Mutations in a minibinder against the ribosomal silencing factor RsfS

The target was the ribosomal silencing factor RsfS from Thermodesulfobium.

Target sequence: MEKDNSRSLALEIINCIKEKQGEDVTMLSIGEKSIICDYFIIASGNSPIQVKAIADKIMERCKELGKNLFKISGYNEGLWVIIDLLDIVVHIFSPMERTYYNLEDFWKGVSVEKF

Starting binder sequence: RFLPFFSNNPLGEIIPRFAILGREAEEQGKTAEELIEAMKEAAEEIIEEAEDEEDKRIVYEFLKEMIELIKRQQ

A model of the two together, with the target as the first chain:
């Protein structure tokens, strides 16, 4: 029903990640198997400083779009930042954390788009 | 290794905990039942500390969905 709005926001977030040179940007269609959100967006920064910069850009863009209801975790450490945007949950990892936790494997079976 | 430090983000707390438990289960050869039990314990801890009833509900719903996912992969 509201999937088209969530997808538009997801694409805006992906653009933010790419503008800040985030890597391995992947979108999982979590809504196929879960009611908690429509999408996970998963990406990497090369360092905690870059992970924070990516998160900053995402939050700035969300505020510009009038999406002020979000929660953030892990920002100060910059190793795994989680931004909960209700319909979308964004995961920005440092490379070692992404490989170790292998979050994407937990959700194999949902549709995956790479950007 | 670690969990997000701020507890006002219930998905930001439970998702890393479940990822850690899943990694540990795989490394230690735990059964699906053992993983599910550990996930229930982690969810209960987060729910007990949550102040908002909606946060508690989100954690419960996520736990239920993860249990179903694990059972289907049996």

All structures and binding effects described here were predicted by computation, and none is an experimental result.

1. The starting design served as the first template, the best design so far against which a mutant was compared. In its third helix, Glu61 was changed to Ser and Phe62 to Leu. Glu61 had rested on target Ile35, and Phe62 on target Ile36 and Trp107. The mutant performed about as well in silico, and the template was kept. Both new residues retained the old partners, while binder Ile58 began to touch Ile36. Leucine apparently supplied enough nonpolar surface to stand in for the ring.

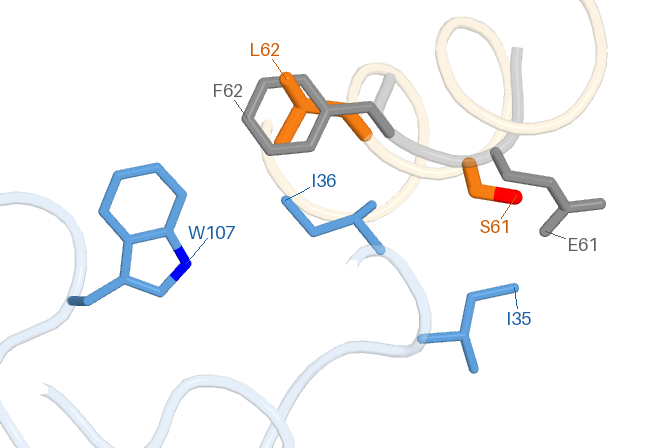
Glu61 to Ser and Phe62 to Leu, with old side chains in gray, new ones in orange, and target Ile35, Ile36 and Trp107 in blue. Each close-up shows one of several predicted models, with close polar atoms joined by dashes; the text counts only contacts that most of the models share.

2. Pro10, in the binder's first helix, only grazed target Lys71 and was mutated to Glu. The modelled interface deteriorated sharply. No reliable binding pose was found, although a carboxylate might seem to suit a nearby lysine. The lost contact was too slight to explain this; the rigid proline may have shaped the start of the helix.

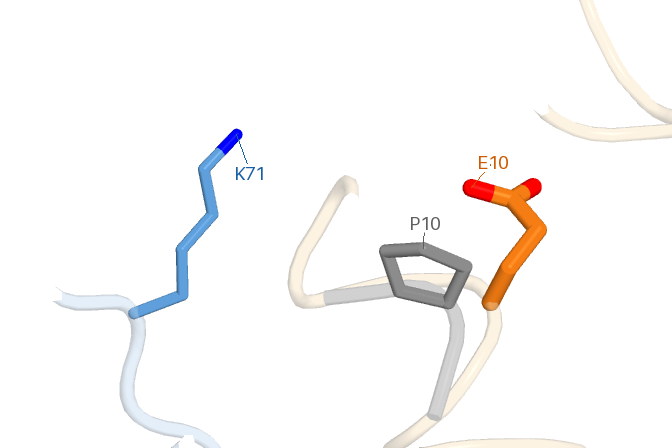
Pro10 to Glu, shown with target Lys71.

3. Ile58, in the binder's third helix, had no consistent contact with the target and was changed to Arg. This mutant outperformed the template in silico and replaced it. Arg58 formed a salt bridge with target Asp84, hydrogen-bonded to the backbone of the target's loop residues Ile36 and Leu86, and packed against Leu86. Its length and multiple hydrogen-bond donors probably let it reach polar groups that isoleucine could not use. Binder Asp52 also paired with target Lys71, and the backbone of binder Gly12 bonded to target Ser73, although binder Asp55 now lay near the like charge of Asp84.

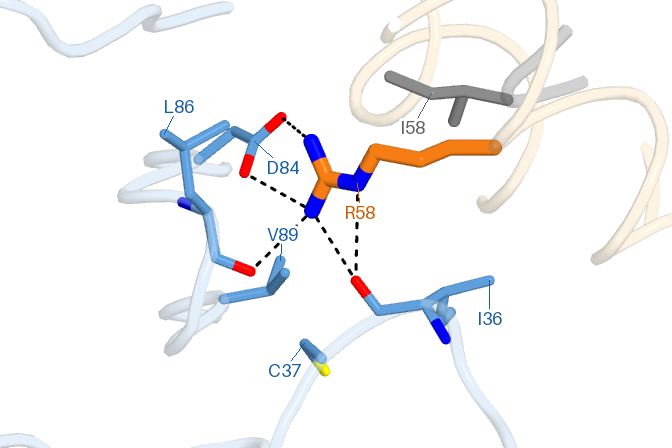
Ile58 to Arg, shown with target Ile36, Asp84 and Leu86.

4. Two binder mutations were combined, Pro16 to Met and Phe62 to Tyr. Pro16 had lain against Trp80 and Ile82 on the target's strands, and Phe62 against Ile36 and Trp107. The modelled interface improved, and both mutations were carried forward. Met16 kept the same partners, while Tyr62 added target Phe106, which binder Met66 now touched as well. Hydrogen bonds from binder Gly12 to target Ser73 and from binder Glu65 to the target's Ile35 backbone disappeared. Methionine may have favored a more regular helix and tyrosine fuller aromatic packing, but their contributions could not be separated.

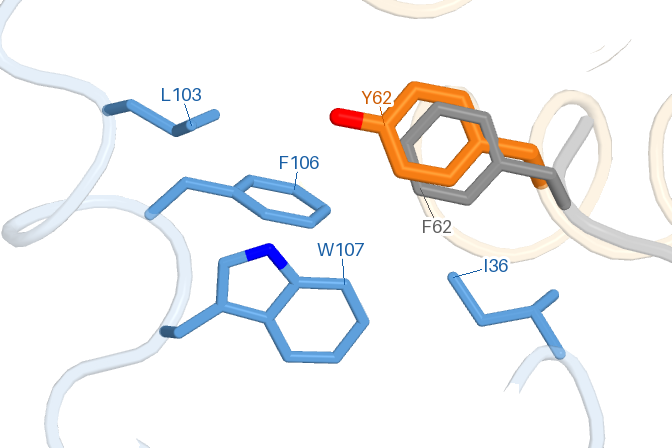
Phe62 to Tyr, shown with target Ile36, Phe106 and Trp107.

5. Binder Ala42 was changed to Lys and Glu65 to Phe. Ala42, in the second helix, had no steady contact with the target, whereas Glu65, in the third, had packed against and hydrogen-bonded to target Ser34. The pair outperformed the template in silico, and both entered the new template. Phe65 lay against target Trp107, Lys42 still made no steady contact, and binder Tyr62 lost its contact with target Phe106. Trading a probably exposed hydrogen bond for ring-to-ring packing was the likelier source of the gain, though an indirect effect of Lys42 remained possible.

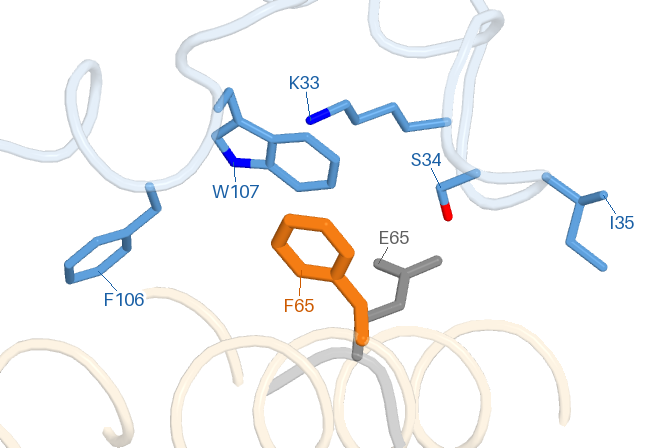
Glu65 to Phe, shown with target Ser34, Phe106 and Trp107.

6. Asn9, in the loop before the binder's first helix, was mutated to Tyr. It had hydrogen-bonded to target Ser73 and the backbone of Lys71 and Ile82, and packed on Lys71 and Ile72. In silico performance was essentially unchanged, so the template stood. Tyr9 lost the hydrogen bonds but spread across Lys71, Ile72, Ser73, Ile82 and Asp84. This broad packing may have offset both that loss and three others: binder Asp55 with target Lys71, Arg58 packing on target Leu86, and Tyr62 with target Trp107.

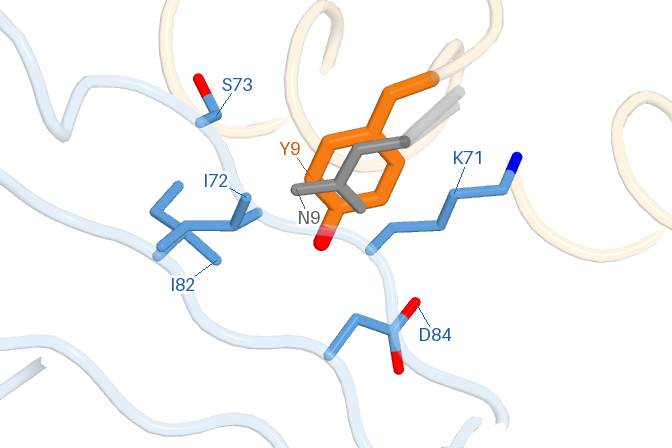
Asn9 to Tyr, shown with target Lys71, Ser73, Ile82 and Asp84.

7. In the binder's third helix, Arg58 was changed to Lys and Tyr62 to Val. Arg58 had engaged target Asp84, Leu86 and the Ile36 backbone, and Tyr62 had packed on Ile36 and Trp107. The mutant underperformed in silico. Lys58 preserved the backbone hydrogen bonds and touched Ile36, but lost the salt bridge and the packing on Leu86, while Val62 reached only Ile36. Either mutation could have been responsible, since lysine lacks arginine's broad charged group and valine is short and less suited to a helix.

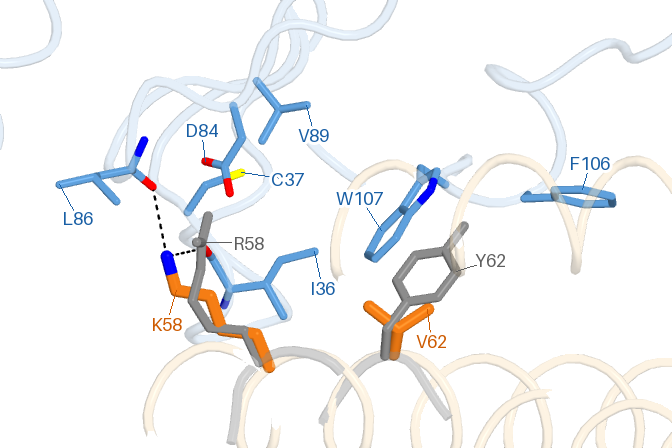
Arg58 to Lys and Tyr62 to Val, shown with target Ile36, Asp84, Leu86 and Trp107.

8. Ala19, which sat in the binder's first helix against target Trp80 and Tyr101, was mutated to Pro. The result was a severe deterioration of the modelled interface, with no dependable pose. Proline cannot donate a backbone hydrogen bond, and it probably distorted the helix where it passed close to these target rings.

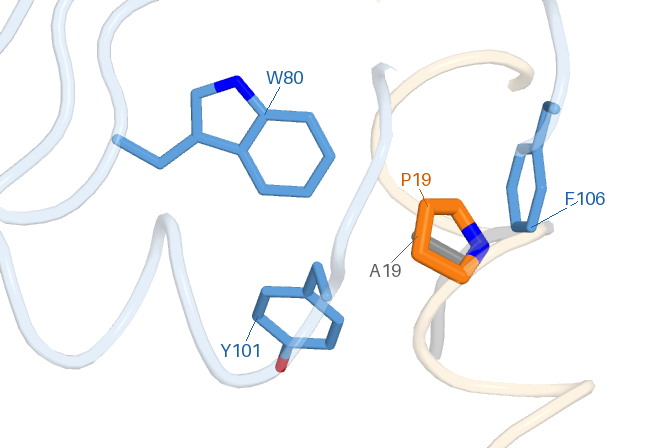
Ala19 to Pro, overlaid on the template's pose, with target Trp80, Tyr101 and Phe106.

9. Binder Phe65, which packed on target Trp107, was changed to Leu. The mutant underperformed by a wide margin in silico. Leu65 still touched Trp107, so the contacts alone did not explain the drop. A flat aromatic ring may have covered the tryptophan better than a branched aliphatic chain could.

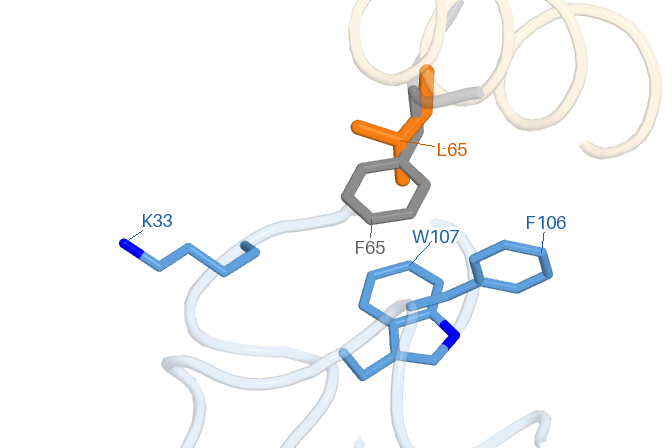
Phe65 to Leu, shown with target Lys33, Phe106 and Trp107.

10. Binder Asn8 was changed to Trp and Leu11 to Asn. The loop residue Asn8 had only brushed target Lys71, and Leu11, in the first helix, had made glancing contact with target Ile36, Asp84 and Val89. The modelled interface deteriorated greatly. Trp8 hardly engaged Lys71 either, while Asn11 hydrogen-bonded to Asp84. The tryptophan thus added bulk without a real partner, and the asparagine placed a polar group in partly nonpolar surroundings; this mutant alone could not apportion the effect.

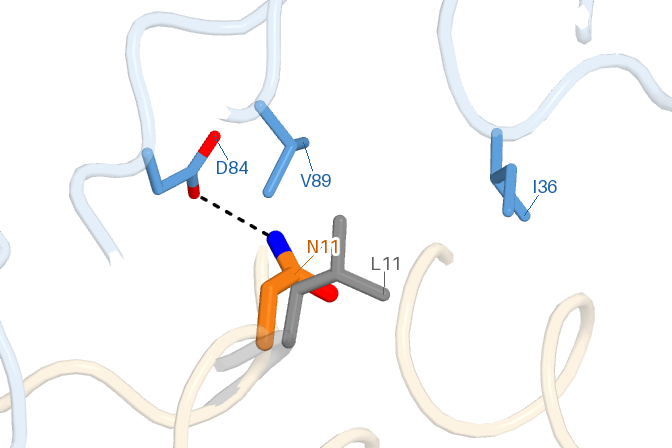
Leu11 to Asn, shown with target Ile36, Asp84 and Val89.

11. The next mutant combined Asn9 to Glu with Leu11 to Ala. Binder Asn9 had bonded to the target strands at Lys71, Ser73 and Ile82, and Leu11 had lightly touched Ile36, Asp84 and Val89. It fell far below the template in silico, and no trustworthy pose emerged. Glutamate may have been repelled by target Asp84, and alanine would have removed most of the leucine's nonpolar bulk, but neither mutation was tested alone.

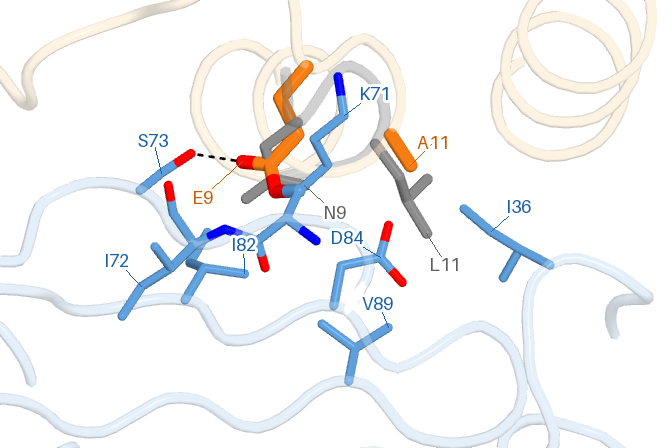
Asn9 to Glu and Leu11 to Ala, shown with target Ile36, Lys71, Ser73, Ile82 and Asp84.

12. Gly12, in the binder's first helix, was in faint contact with target Ser73 and Ile82 and was mutated to Met. A large deterioration of the modelled interface followed. Met12 packed on target Lys71, Ile72, Ser73, Ile82 and Asp84, but the surrounding contacts shifted. Binder Asn9 exchanged its bond to Ser73 for one to Asp84, Asp55 lost target Lys71, and Tyr62 lost target Trp107. Glycine probably allowed the helix to sit close to the strands, in a gap too narrow for methionine.

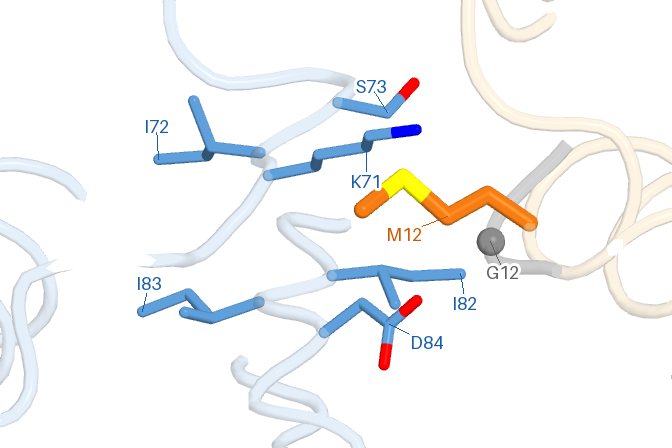
Gly12 to Met, shown with target Lys71, Ser73, Ile82 and Asp84.

13. Binder Leu11, with its light contacts to target Ile36, Asp84 and Val89, was changed to Asn on its own. This mutant also underperformed heavily in silico, showing that the mutation sufficed for a large loss without Trp8. Asn11 again bonded to Asp84, while binder Ile15 left target Trp80 and picked up Val89, and binder Phe2 met target Glu77 and Leu79. Leucine may have helped to seat the helix, a role that the new hydrogen bond could not replace.

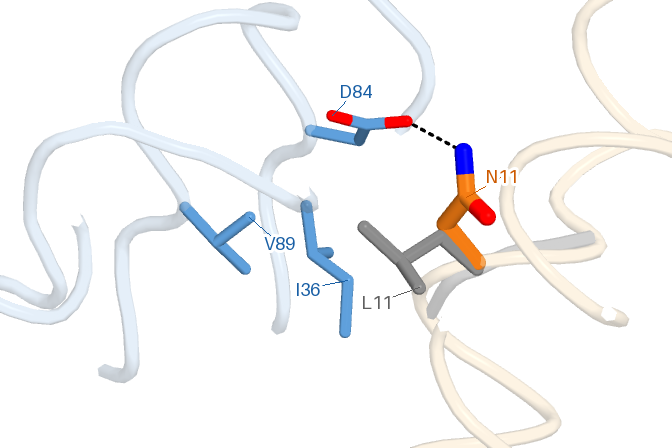
Leu11 to Asn as a single mutation, shown with target Ile36, Asp84 and Val89.

14. Binder Asn9, the hydrogen-bond partner of target Ser73 and of the Lys71 and Ile82 backbone, was mutated to Val. The modelled interface deteriorated markedly. Val9 touched only Lys71. Like tyrosine, valine gave up the hydrogen bonds, but it was presumably too small to compensate through packing.

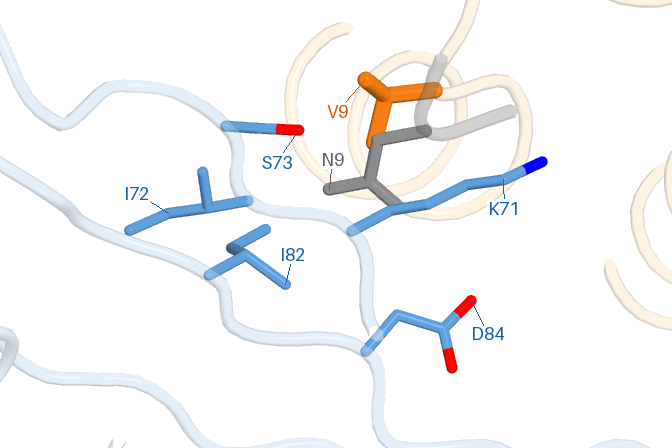
Asn9 to Val, shown with target Lys71, Ser73 and Ile82.

15. In the binder's first helix, Glu13 was changed to Asp and Ala19 to Met. Glu13 had scarcely reached target Ser73, and Ala19 had packed on target Trp80 and Tyr101. In silico, the mutant underperformed severely. Asp13 made no lasting contact, and Met19 kept Tyr101 but lost Trp80, extending instead to target Leu103 and Phe106. The longer side chain may have disturbed a close fit, although aspartate, a poor helix former, could also have contributed.

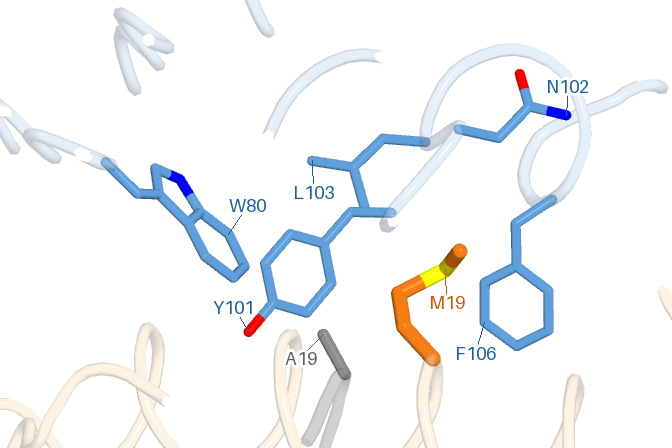
Ala19 to Met, shown with target Trp80, Tyr101, Leu103 and Phe106.

16. The same binder positions were varied again, with Glu13 to His and Ala19 to Leu, replacing the residues beside target Ser73 and against Trp80 and Tyr101, respectively. The modelled interface deteriorated, though less steeply than in the preceding mutant. His13 had no steady partner. Leu19 touched target Leu103 and Phe106 in place of both of alanine's partners, and binder Ile15 also lost Trp80. This again suggested that bulk at position 19 displaced the helix, with the caveat that position 13 had changed both times.

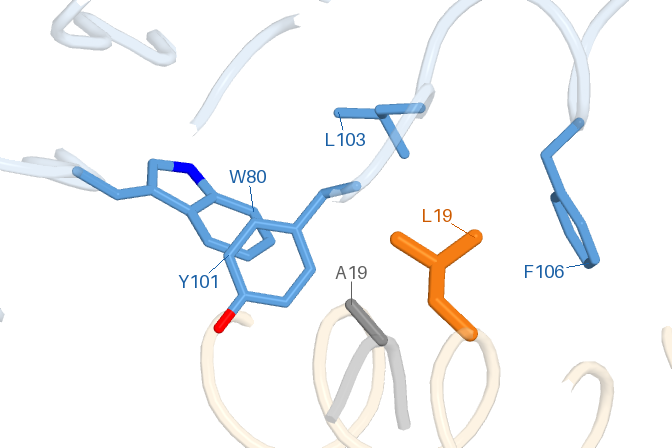
Ala19 to Leu, shown with target Trp80, Tyr101, Leu103 and Phe106.

17. Binder Asn9 was changed to Ser and Ile20 to Glu. Asn9 had bonded to target Lys71, Ser73 and Ile82, and Ile20, in the first helix, had packed on target Tyr101. The mutant roughly matched the template in silico and was not adopted. Ser9 packed on Lys71 and Asp84 and hydrogen-bonded to Asp84, while binder Ser7 gained a backbone-to-backbone bond with target Ile72. These bonds plausibly replaced those of asparagine. Glu20 still lay against Tyr101, perhaps using the nonpolar stem of its side chain.

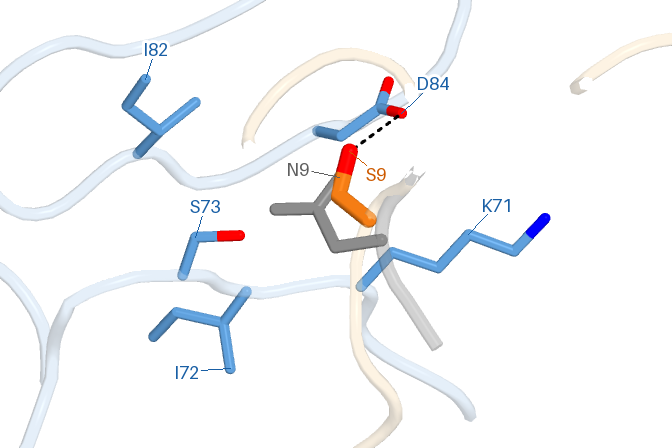
Asn9 to Ser, shown with target Lys71, Ile72 and Asp84.

The best design overall was the template established by mutant 5, which carried Pro16 to Met, Ala42 to Lys, Ile58 to Arg, Phe62 to Tyr and Glu65 to Phe. It far outperformed the starting design in silico, and its interface was predicted with confidence.

Final binder sequence: RFLPFFSNNPLGEIIMRFAILGREAEEQGKTAEELIEAMKEKAEEIIEEAEDEEDKRRVYEYLKFMIELIKRQQ

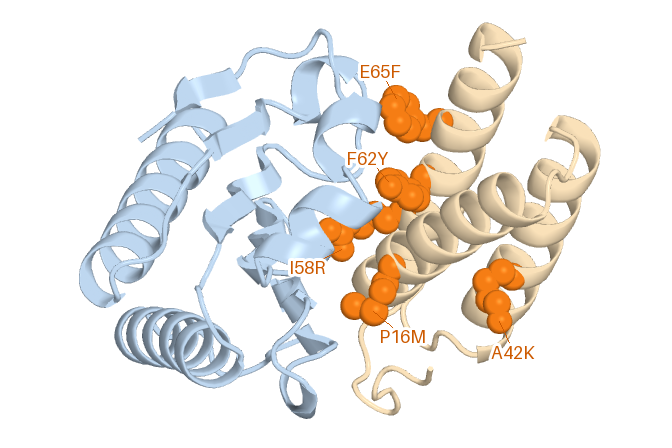
The final complex, with the target in pale blue, the binder in pale orange and side chains that differ from the start as orange spheres.

Overall, the predictions favored a binder that met this target with two helices. On the first, nonpolar Ile15 and Met16 covered target Trp80 and Ile82, with Ile15 also reaching Phe40 and His91, while Ile20, Arg23 and Glu27 met target Tyr100 and Tyr101. Close approach appeared to call for glycine at position 12 and alanine at 19, with nonpolar leucine at 11. Position 9 was best served by a side chain that either hydrogen-bonded to the target's strands or packed broadly across them.

On the third helix, the models favored arginine at 58 for target Asp84 and the nearby loop backbone, a large nonpolar or aromatic residue at 62 for Ile36 and Trp107, and phenylalanine at 65 for Trp107. Binder Met66 and Leu69 covered target Phe106, and Asp52 and Asp55 paired with target Lys71. The predictions disfavored valine at 9, glutamate in place of Pro10, asparagine at 11, methionine at 12, proline at 19 and leucine at 65. Less certainly, because these mutations came in pairs, they also disfavored bulk at 19 and the combination of lysine at 58 with valine at 62.